# Designing a minibinder for a 4-vinyl reductase domain protein

An arginine stands out at this site, a long, charged side chain beside a largely hydrophobic, helical surface. The target is a 4-vinyl reductase (4VR) domain-containing protein from Myxococcota, possibly just one domain of it, and the binder has 63 residues. All structures and binding effects here, however plausible, are predictions and have not been measured.

Target sequence: MFKKSKSEANEPLVKGVAFRSVLTVAEEILGAEEFSRILMSMPIEERHMLQYTIVNTGWYPTSLYRYLLKVLHEESSEGGDELIRKIGAASIRRDVNGVYRMIFKVFSPETVFSVAGRMFTSYYSHGRLEIASGAGEATATYKGCFGFDRLMWIELAGCGEELILAAGGKKPRMDIIRGGDGPDCTMRLRWE

Starting binder: MSEYDKKVDKLLKYLAKKKGEITSLEDYEYLKFLIEEIMKSDEVSEKQKSKFRKILKKVKDSL

Co-folded model of the target and the binder:
Amino acid sequence: MFKKSKSEANEPLVKGVAFRSVLTVAEEILGAEEFSRILMSMPIEERHMLQYTIVNTGWYPTSLYRYLLKVLHEESSEGGDELIRKIGAASIRRDVNGVYRMIFKVFSPETVFSVAGRMFTSYYSHGRLEIASGAGEATATYKGCFGFDRLMWIELAGCGEELILAAGGKKPRMDIIRGGDGPDCTMRLRWE
Amino acid sequence: MSEYDKKVDKLLKYLAKKKGEITSLEDYEYLKFLIEEIMKSDEVSEKQKSKFRKILKKVKDSL
């Protein structure tokens, strides 16, 4: 599978940094031995793409990203939706570090959501995010996220919870309340 | 001085120290976007906005 430019595709794409972040945090969560076993269970073509071809600045098929999450979900000993949610949170914790973590400390949770749409388009070629927020609560409406599946939405829920924590919110909870199995999803965010 | 004002001052000090970590145009454009969102607040003084703009210029000039 070869790198494709964003401009060539009606095909949905995911930024390479998202792949690299998932791979890194999955190894941290599962441990090197289990993570290596899971990688070695993949067909050689997909494994080589994930290990050697993907670079942070490239754009790659969302289908490959779905496959990565699926294998992690199915093949890990601790498995299930909670692993995927943890990967989302850990990926954001890794990516929002240094300078960006200091910036998010200045934002309120509400302010972080006002910029989340721009963050979303930095990672995904298709779709948009609109957020309506209030005190301790927000509604996130995702539309046209072509290529997304259920596990990608669970990962995003984990990401959203970590963003709330980064902005000083406590006990975040991000729940899917509509959609969440295709290109559209509505999530309710609550925090203290 | 408000808690928000203190947070903005801490951010300005941190950025002045760590601006060398921003080494790509993509990172610069994202940093600029986030800082411009901060500067929309009425709670950010004109002096603080001036400091933000100077930091952004230094980062851009170093790319």

The binder's first helix lies along target Gly98 to Val106. Its second reaches target Tyr100, Phe107, Val115, Met119 and that arginine, Arg118, and forms a salt bridge with target Lys15. Each mutant is compared with its parent, the best design so far. Mutations always refer to the binder.

## K7T/Y14F

The K7T/Y14F mutant ranks worse, and its placement on the target is uncertain. In the parent, Lys7 grazes target Lys105 and Val106, while Tyr14 rests on target Gly98, Val99 and Met102. Both sit in the first helix, and either the shorter side chain or the missing hydroxyl could be responsible.

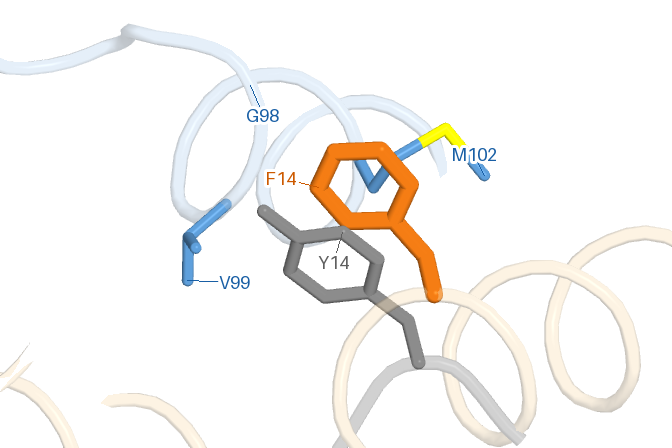
Y14F beside target Gly98, Val99 and Met102, with the old side chain gray, the new one orange and target residues blue. Dashes in these pictures mark polar contacts in a single prediction; a bond that most other predictions lack is treated as absent in the text.

## Y14I/L31V

Y14I/L31V underperforms in silico, with no reliable binding geometry. Isoleucine removes the ring that covers target Gly98, Val99 and Met102, and valine shortens a second-helix residue that only brushes target Val99, Tyr100 and Ile103. Both replacements are β-branched and less suited to helices, which may add to the cost.

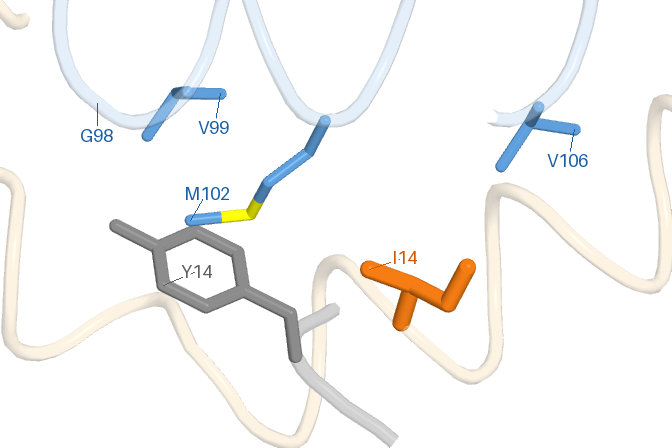
Y14I with target Gly98, Val99, Met102 and Val106.

## D27G/F33M

D27G/F33M ranks better and becomes the parent. Gly27 keeps the backbone hydrogen bond to target Tyr100, which needs no aspartate side chain. Position 33 trades contacts with target Val115 and Arg118 for Met119. Binder Glu21 and Ile22 now meet target Val99, and binder Glu37 gains a salt bridge to Arg118. Flexible methionine may make room for that pairing, though the two mutations cannot be separated.

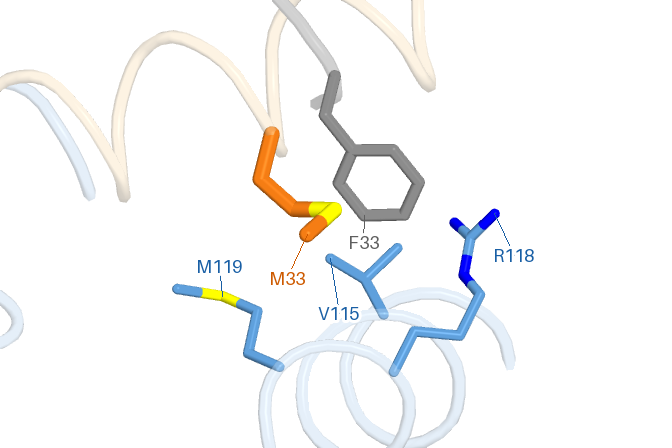
F33M with target Val115, Arg118 and Met119.

## K7G

On its own, K7G is predicted to diminish binding. In this parent, Lys7 lies against target Val106, presumably through its hydrocarbon stem. Glycine removes that stem and probably loosens the first helix, and the model no longer settles on a pose.

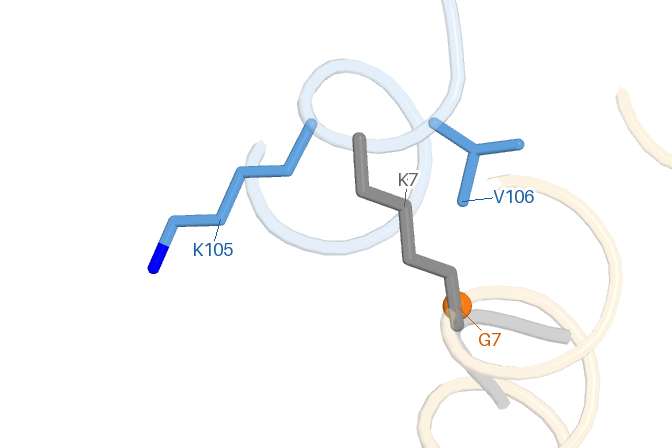
K7G laid onto the parent's pose, near target Lys105 and Val106.

## E26D/E37N

For E26D/E37N, the predicted effect is strongly negative, and no dependable complex emerges. The parent's Glu26 pairs with target Lys15 and touches Val17, while its Glu37 lies across target Phe107 and Val115 and pairs with Arg118. Shortening both and neutralizing one plausibly compromises the salt bridges along the second helix.

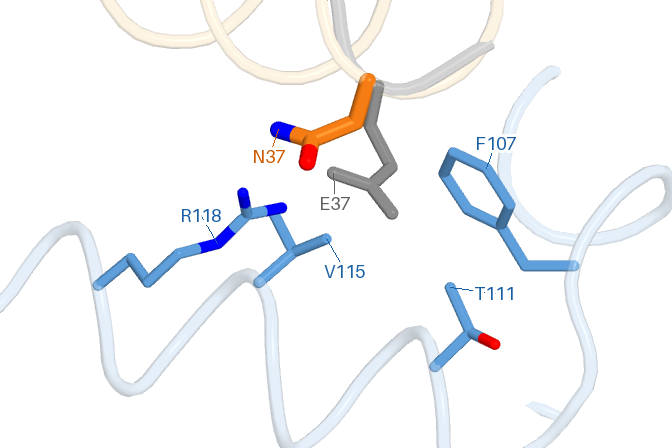
E37N overlaid on the parent's pose, with target Phe107, Thr111, Val115 and Arg118.

## G27N/E37R

G27N/E37R ranks far worse and cannot be placed with confidence. Arginine at 37 would replace an attraction to target Arg118 with repulsion. That seems the likelier cause, since the similarly sized aspartate at 27 allowed the backbone bond to target Tyr100, but neither mutation is tested alone.

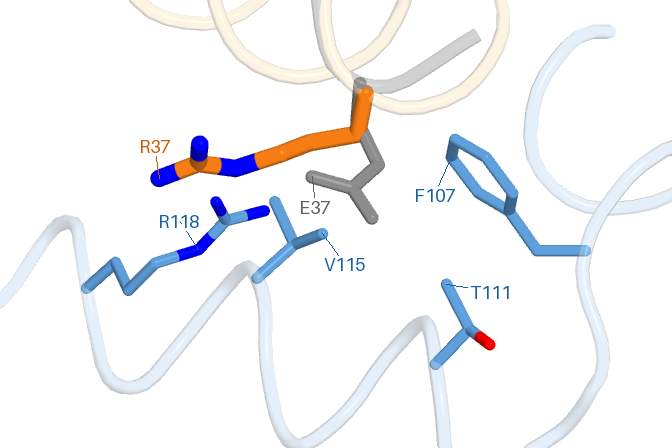
E37R superimposed on the parent's pose, with target Phe107, Thr111, Val115 and Arg118.

## Y30F/L31F/E37D

Y30F/L31F/E37D is predicted to boost binding greatly and is carried forward. Tyr30 contacted target Tyr100 and Met119; Phe30 also reaches Phe104, Val115 and Ala116, suggesting that the ring settles into this nonpolar pocket more readily without a hydroxyl. Phe31 turns a glancing contact into firmer packing against target Val99 and Ile103.

The shorter Asp37 keeps target Phe107 but loses Val115 and the Arg118 salt bridge. Elsewhere, binder Glu21 gains a backbone hydrogen bond to target Asn97, binder Glu29 bonds to target Ser122, and binder Lys40 no longer sits close to the like-charged Arg118.

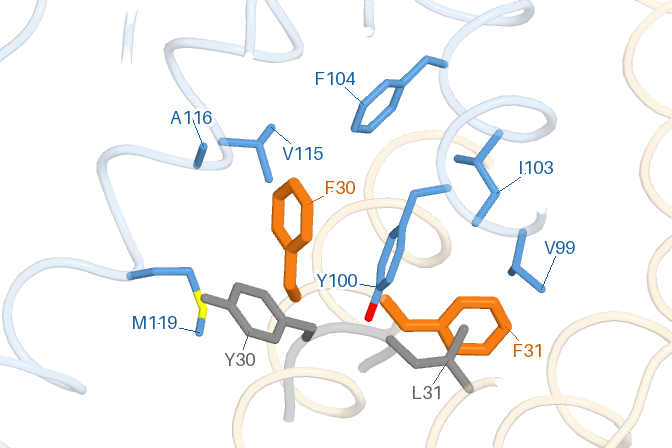
Y30F and L31F with target Val99, Tyr100, Ile103, Phe104, Val115, Ala116 and Met119.

## Y14I/F30W

Y14I/F30W underperforms by a wide margin. Ile14 retains target Met102 but loses Gly98 and Val99, and Trp30 loses target Tyr100. The binder shifts, pulling its Tyr4 off target Val106 and its Leu11 off target Met102, although Leu11 picks up Phe107. Tryptophan may be too bulky for the pocket, but Y14I, already part of an unfavorable pair, could share the blame.

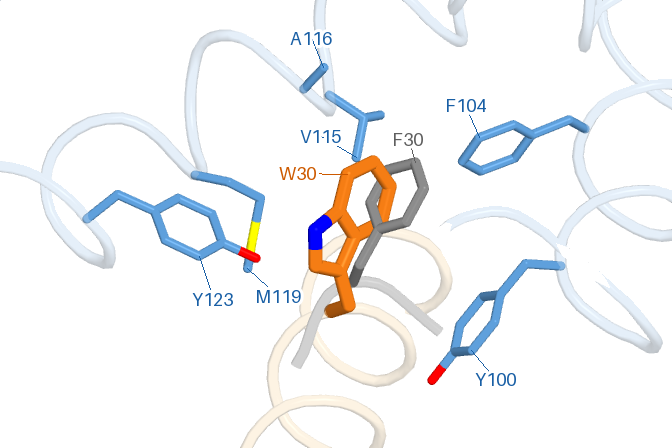
F30W with target Tyr100, Phe104, Val115, Ala116, Met119 and Tyr123.

## D37E

D37E is predicted to stabilize the complex and gives the next parent. The extra methylene restores contact with target Val115 and the salt bridge to Arg118. This apparently outweighs binder Lys40 returning near that arginine and the loss of contacts from binder Tyr14 to target Gly98 and binder Met33 to target Val115. The reversal also implies that the earlier triple mutant owed its gain to one or both phenylalanines, despite its aspartate.

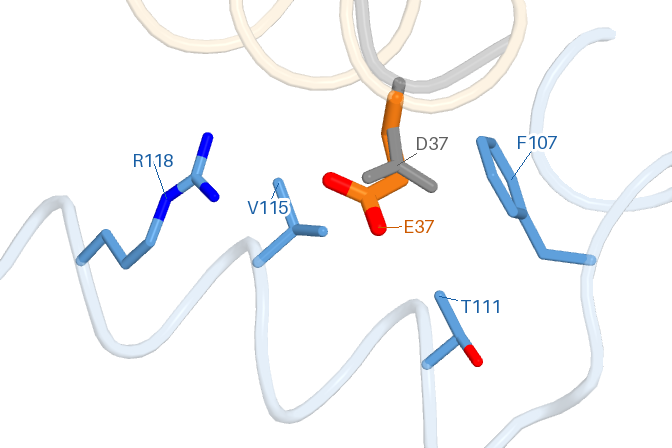
D37E with target Phe107, Thr111, Val115 and Arg118.

## E21P/I38F

The predicted effect of E21P/I38F is sharply negative, leaving the pose unresolved. The parent's Glu21, at the end of the first helix, hydrogen-bonds with target Asn97 and Val99, and proline could distort the backbone there. Phenylalanine may also crowd target Val106 and Phe107, where binder Ile38 fits.

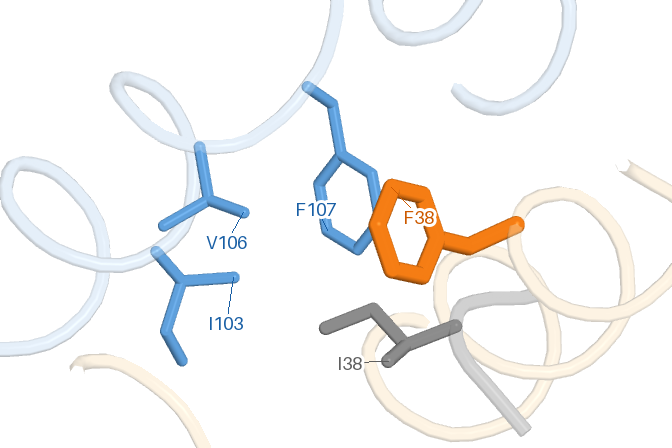
I38F with target Ile103, Val106 and Phe107.

## L34Q/E37A

L34Q/E37A is predicted to destabilize the complex severely, and no trustworthy arrangement is found. The parent's Leu34 sits centrally among target Tyr100, Ile103, Phe104, Phe107 and Val115. Glutamine would bury a polar amide there, while alanine at 37 cannot pair with target Arg118. Both are likely costs.

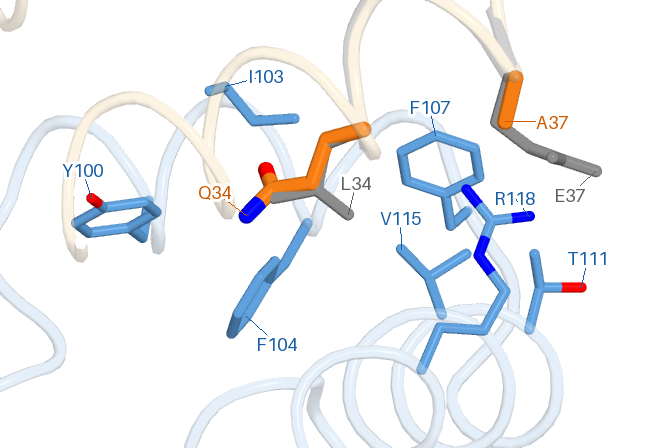
L34Q and E37A laid onto the parent's pose, with target Tyr100, Ile103, Phe104, Phe107, Val115 and Arg118.

## D5S/K19F

D5S/K19F outperforms the parent in silico and replaces it. Neither first-helix position contacts the target consistently, before or after. Binder Leu15 gains target Ile103, while binder Glu21 loses its hydrogen bond to the target's Val99 backbone and binder Ile22 leaves target Tyr100. These contacts do not readily explain the gain.

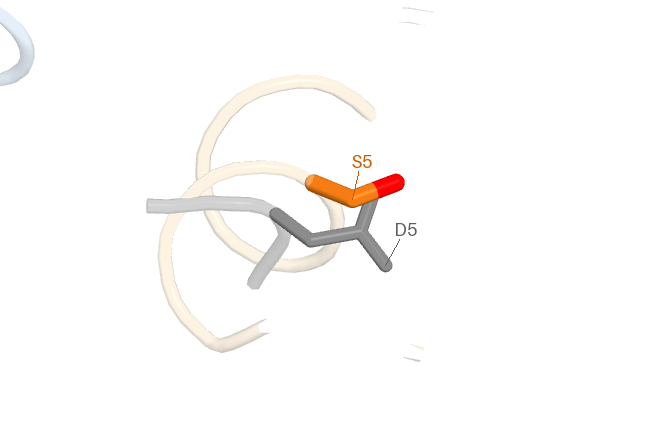
D5S, with no target residue close enough to be drawn.

## L11F/F31Y/E37D

L11F/F31Y/E37D ranks much worse, with no convincing docked structure. Phenylalanine may overfill the space that Leu11 occupies against target Met102, Ile103 and Val106, and Tyr31 would bring a hydroxyl near the nonpolar Ile103. Aspartate at 37 has already ranked below glutamate, so it probably contributes too.

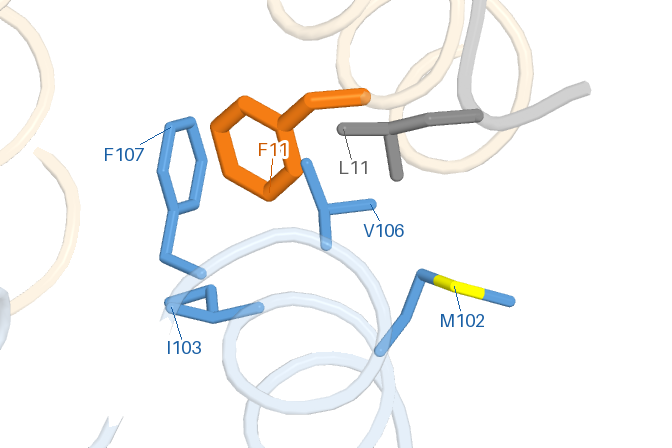
L11F with target Met102, Ile103, Val106 and Phe107.

## K18R/E26H/L34T

K18R/E26H/L34T is predicted to diminish binding substantially. Arg18, like the lysine before it, only skims target Val99. His26 keeps target Val17 and Tyr123 but loses Met119 and the Lys15 salt bridge. The smaller Thr34 keeps target Ile103 and Phe107 but loses Phe104 and Val115. The damage likely comes from positions 26 and 34, in unknown proportions.

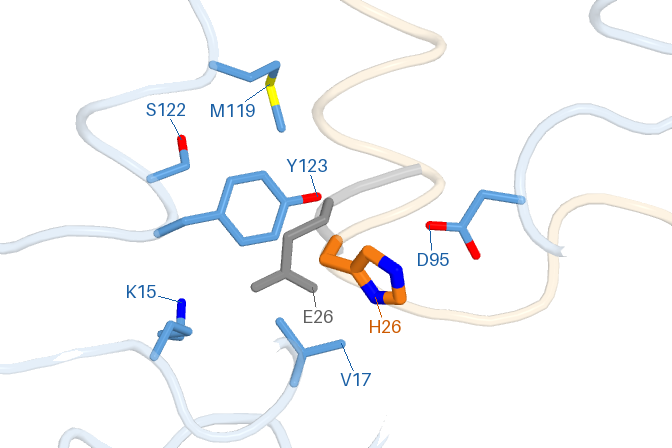
E26H with target Lys15, Val17, Asp95, Met119, Ser122 and Tyr123.

## E21N/E26V

With E21N/E26V, the predicted effect is negative. Asn21 preserves the backbone bond to target Asn97 and the contact with Val99. Val26 holds only target Tyr123, giving up Val17, Met119 and the Lys15 salt bridge. This points to position 26, where glutamate offers both reach and charge, though the mutation is not isolated.

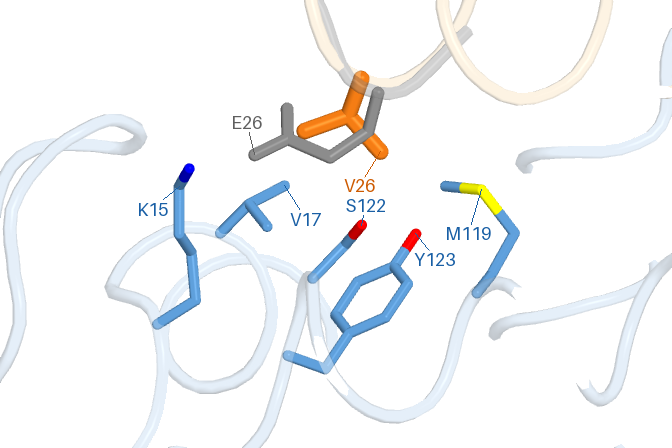
E26V with target Lys15, Val17, Met119, Ser122 and Tyr123.

## M33Q/I38W

M33Q/I38W falls far below the parent in the ranking. Met33 lies against target Arg118 and Met119, whereas polar Gln33 makes only faint contact. Trp38 touches target Val106 and Phe107, just as isoleucine does, so its bulk brings no new partner. Binder Glu26 also loses target Met119, and binder Glu29 its bond to target Ser122, suggesting a less snug second helix.

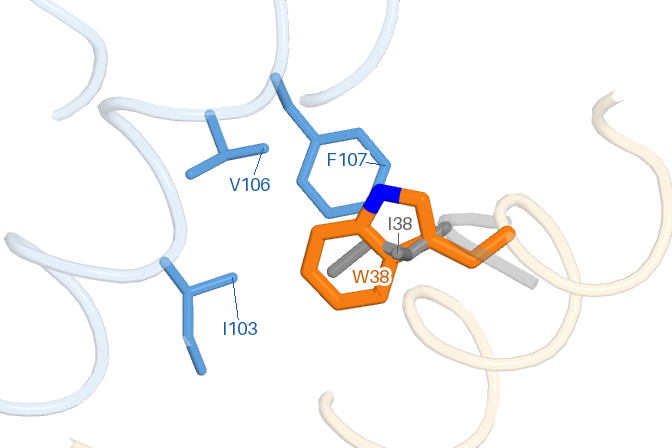
I38W with target Ile103, Val106 and Phe107.

## The final design

The best design is the D5S/K19F mutant, which carries D5S/K19F/D27G/Y30F/L31F/F33M relative to the start. It ranks far better than the starting binder, and its interface is predicted with confidence.

Final binder: MSEYSKKVDKLLKYLAKKFGEITSLEGYEFFKMLIEEIMKSDEVSEKQKSKFRKILKKVKDSL

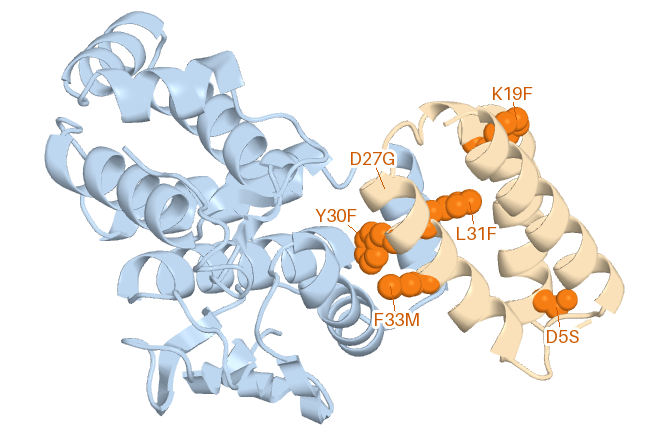
The whole final complex, with the target pale blue, the binder pale orange and side chains that differ from the start as orange spheres.

## What this target wants

The predictions favor a hydrophobic center on the binder's second helix. Phe30 fills the pocket around target Tyr100, Phe104 and Met119, and Leu34 covers Ile103, Phe107 and Val115, supported by binder Phe31, Met33 and Ile38. Glutamates flank this center, with Glu26 reaching target Lys15 and Glu37 reaching target Arg118. The evidence is cleanest at 37, where glutamate beats aspartate directly.

On the first helix, the predictions favor keeping Lys7, Leu11 and Tyr14 along the target's Val99 to Val106 face. Binder positions 21 and 27 make backbone hydrogen bonds that survive some side-chain changes.

The changes to avoid are shortening, neutralizing or reversing the flanking glutamates, adding polar groups at 31, 33 or 34, enlarging 11 or 38, and placing tryptophan at 30, glycine at 7 or proline at 21. Most of these warnings come from combined mutations, so they are inferences about the individual positions.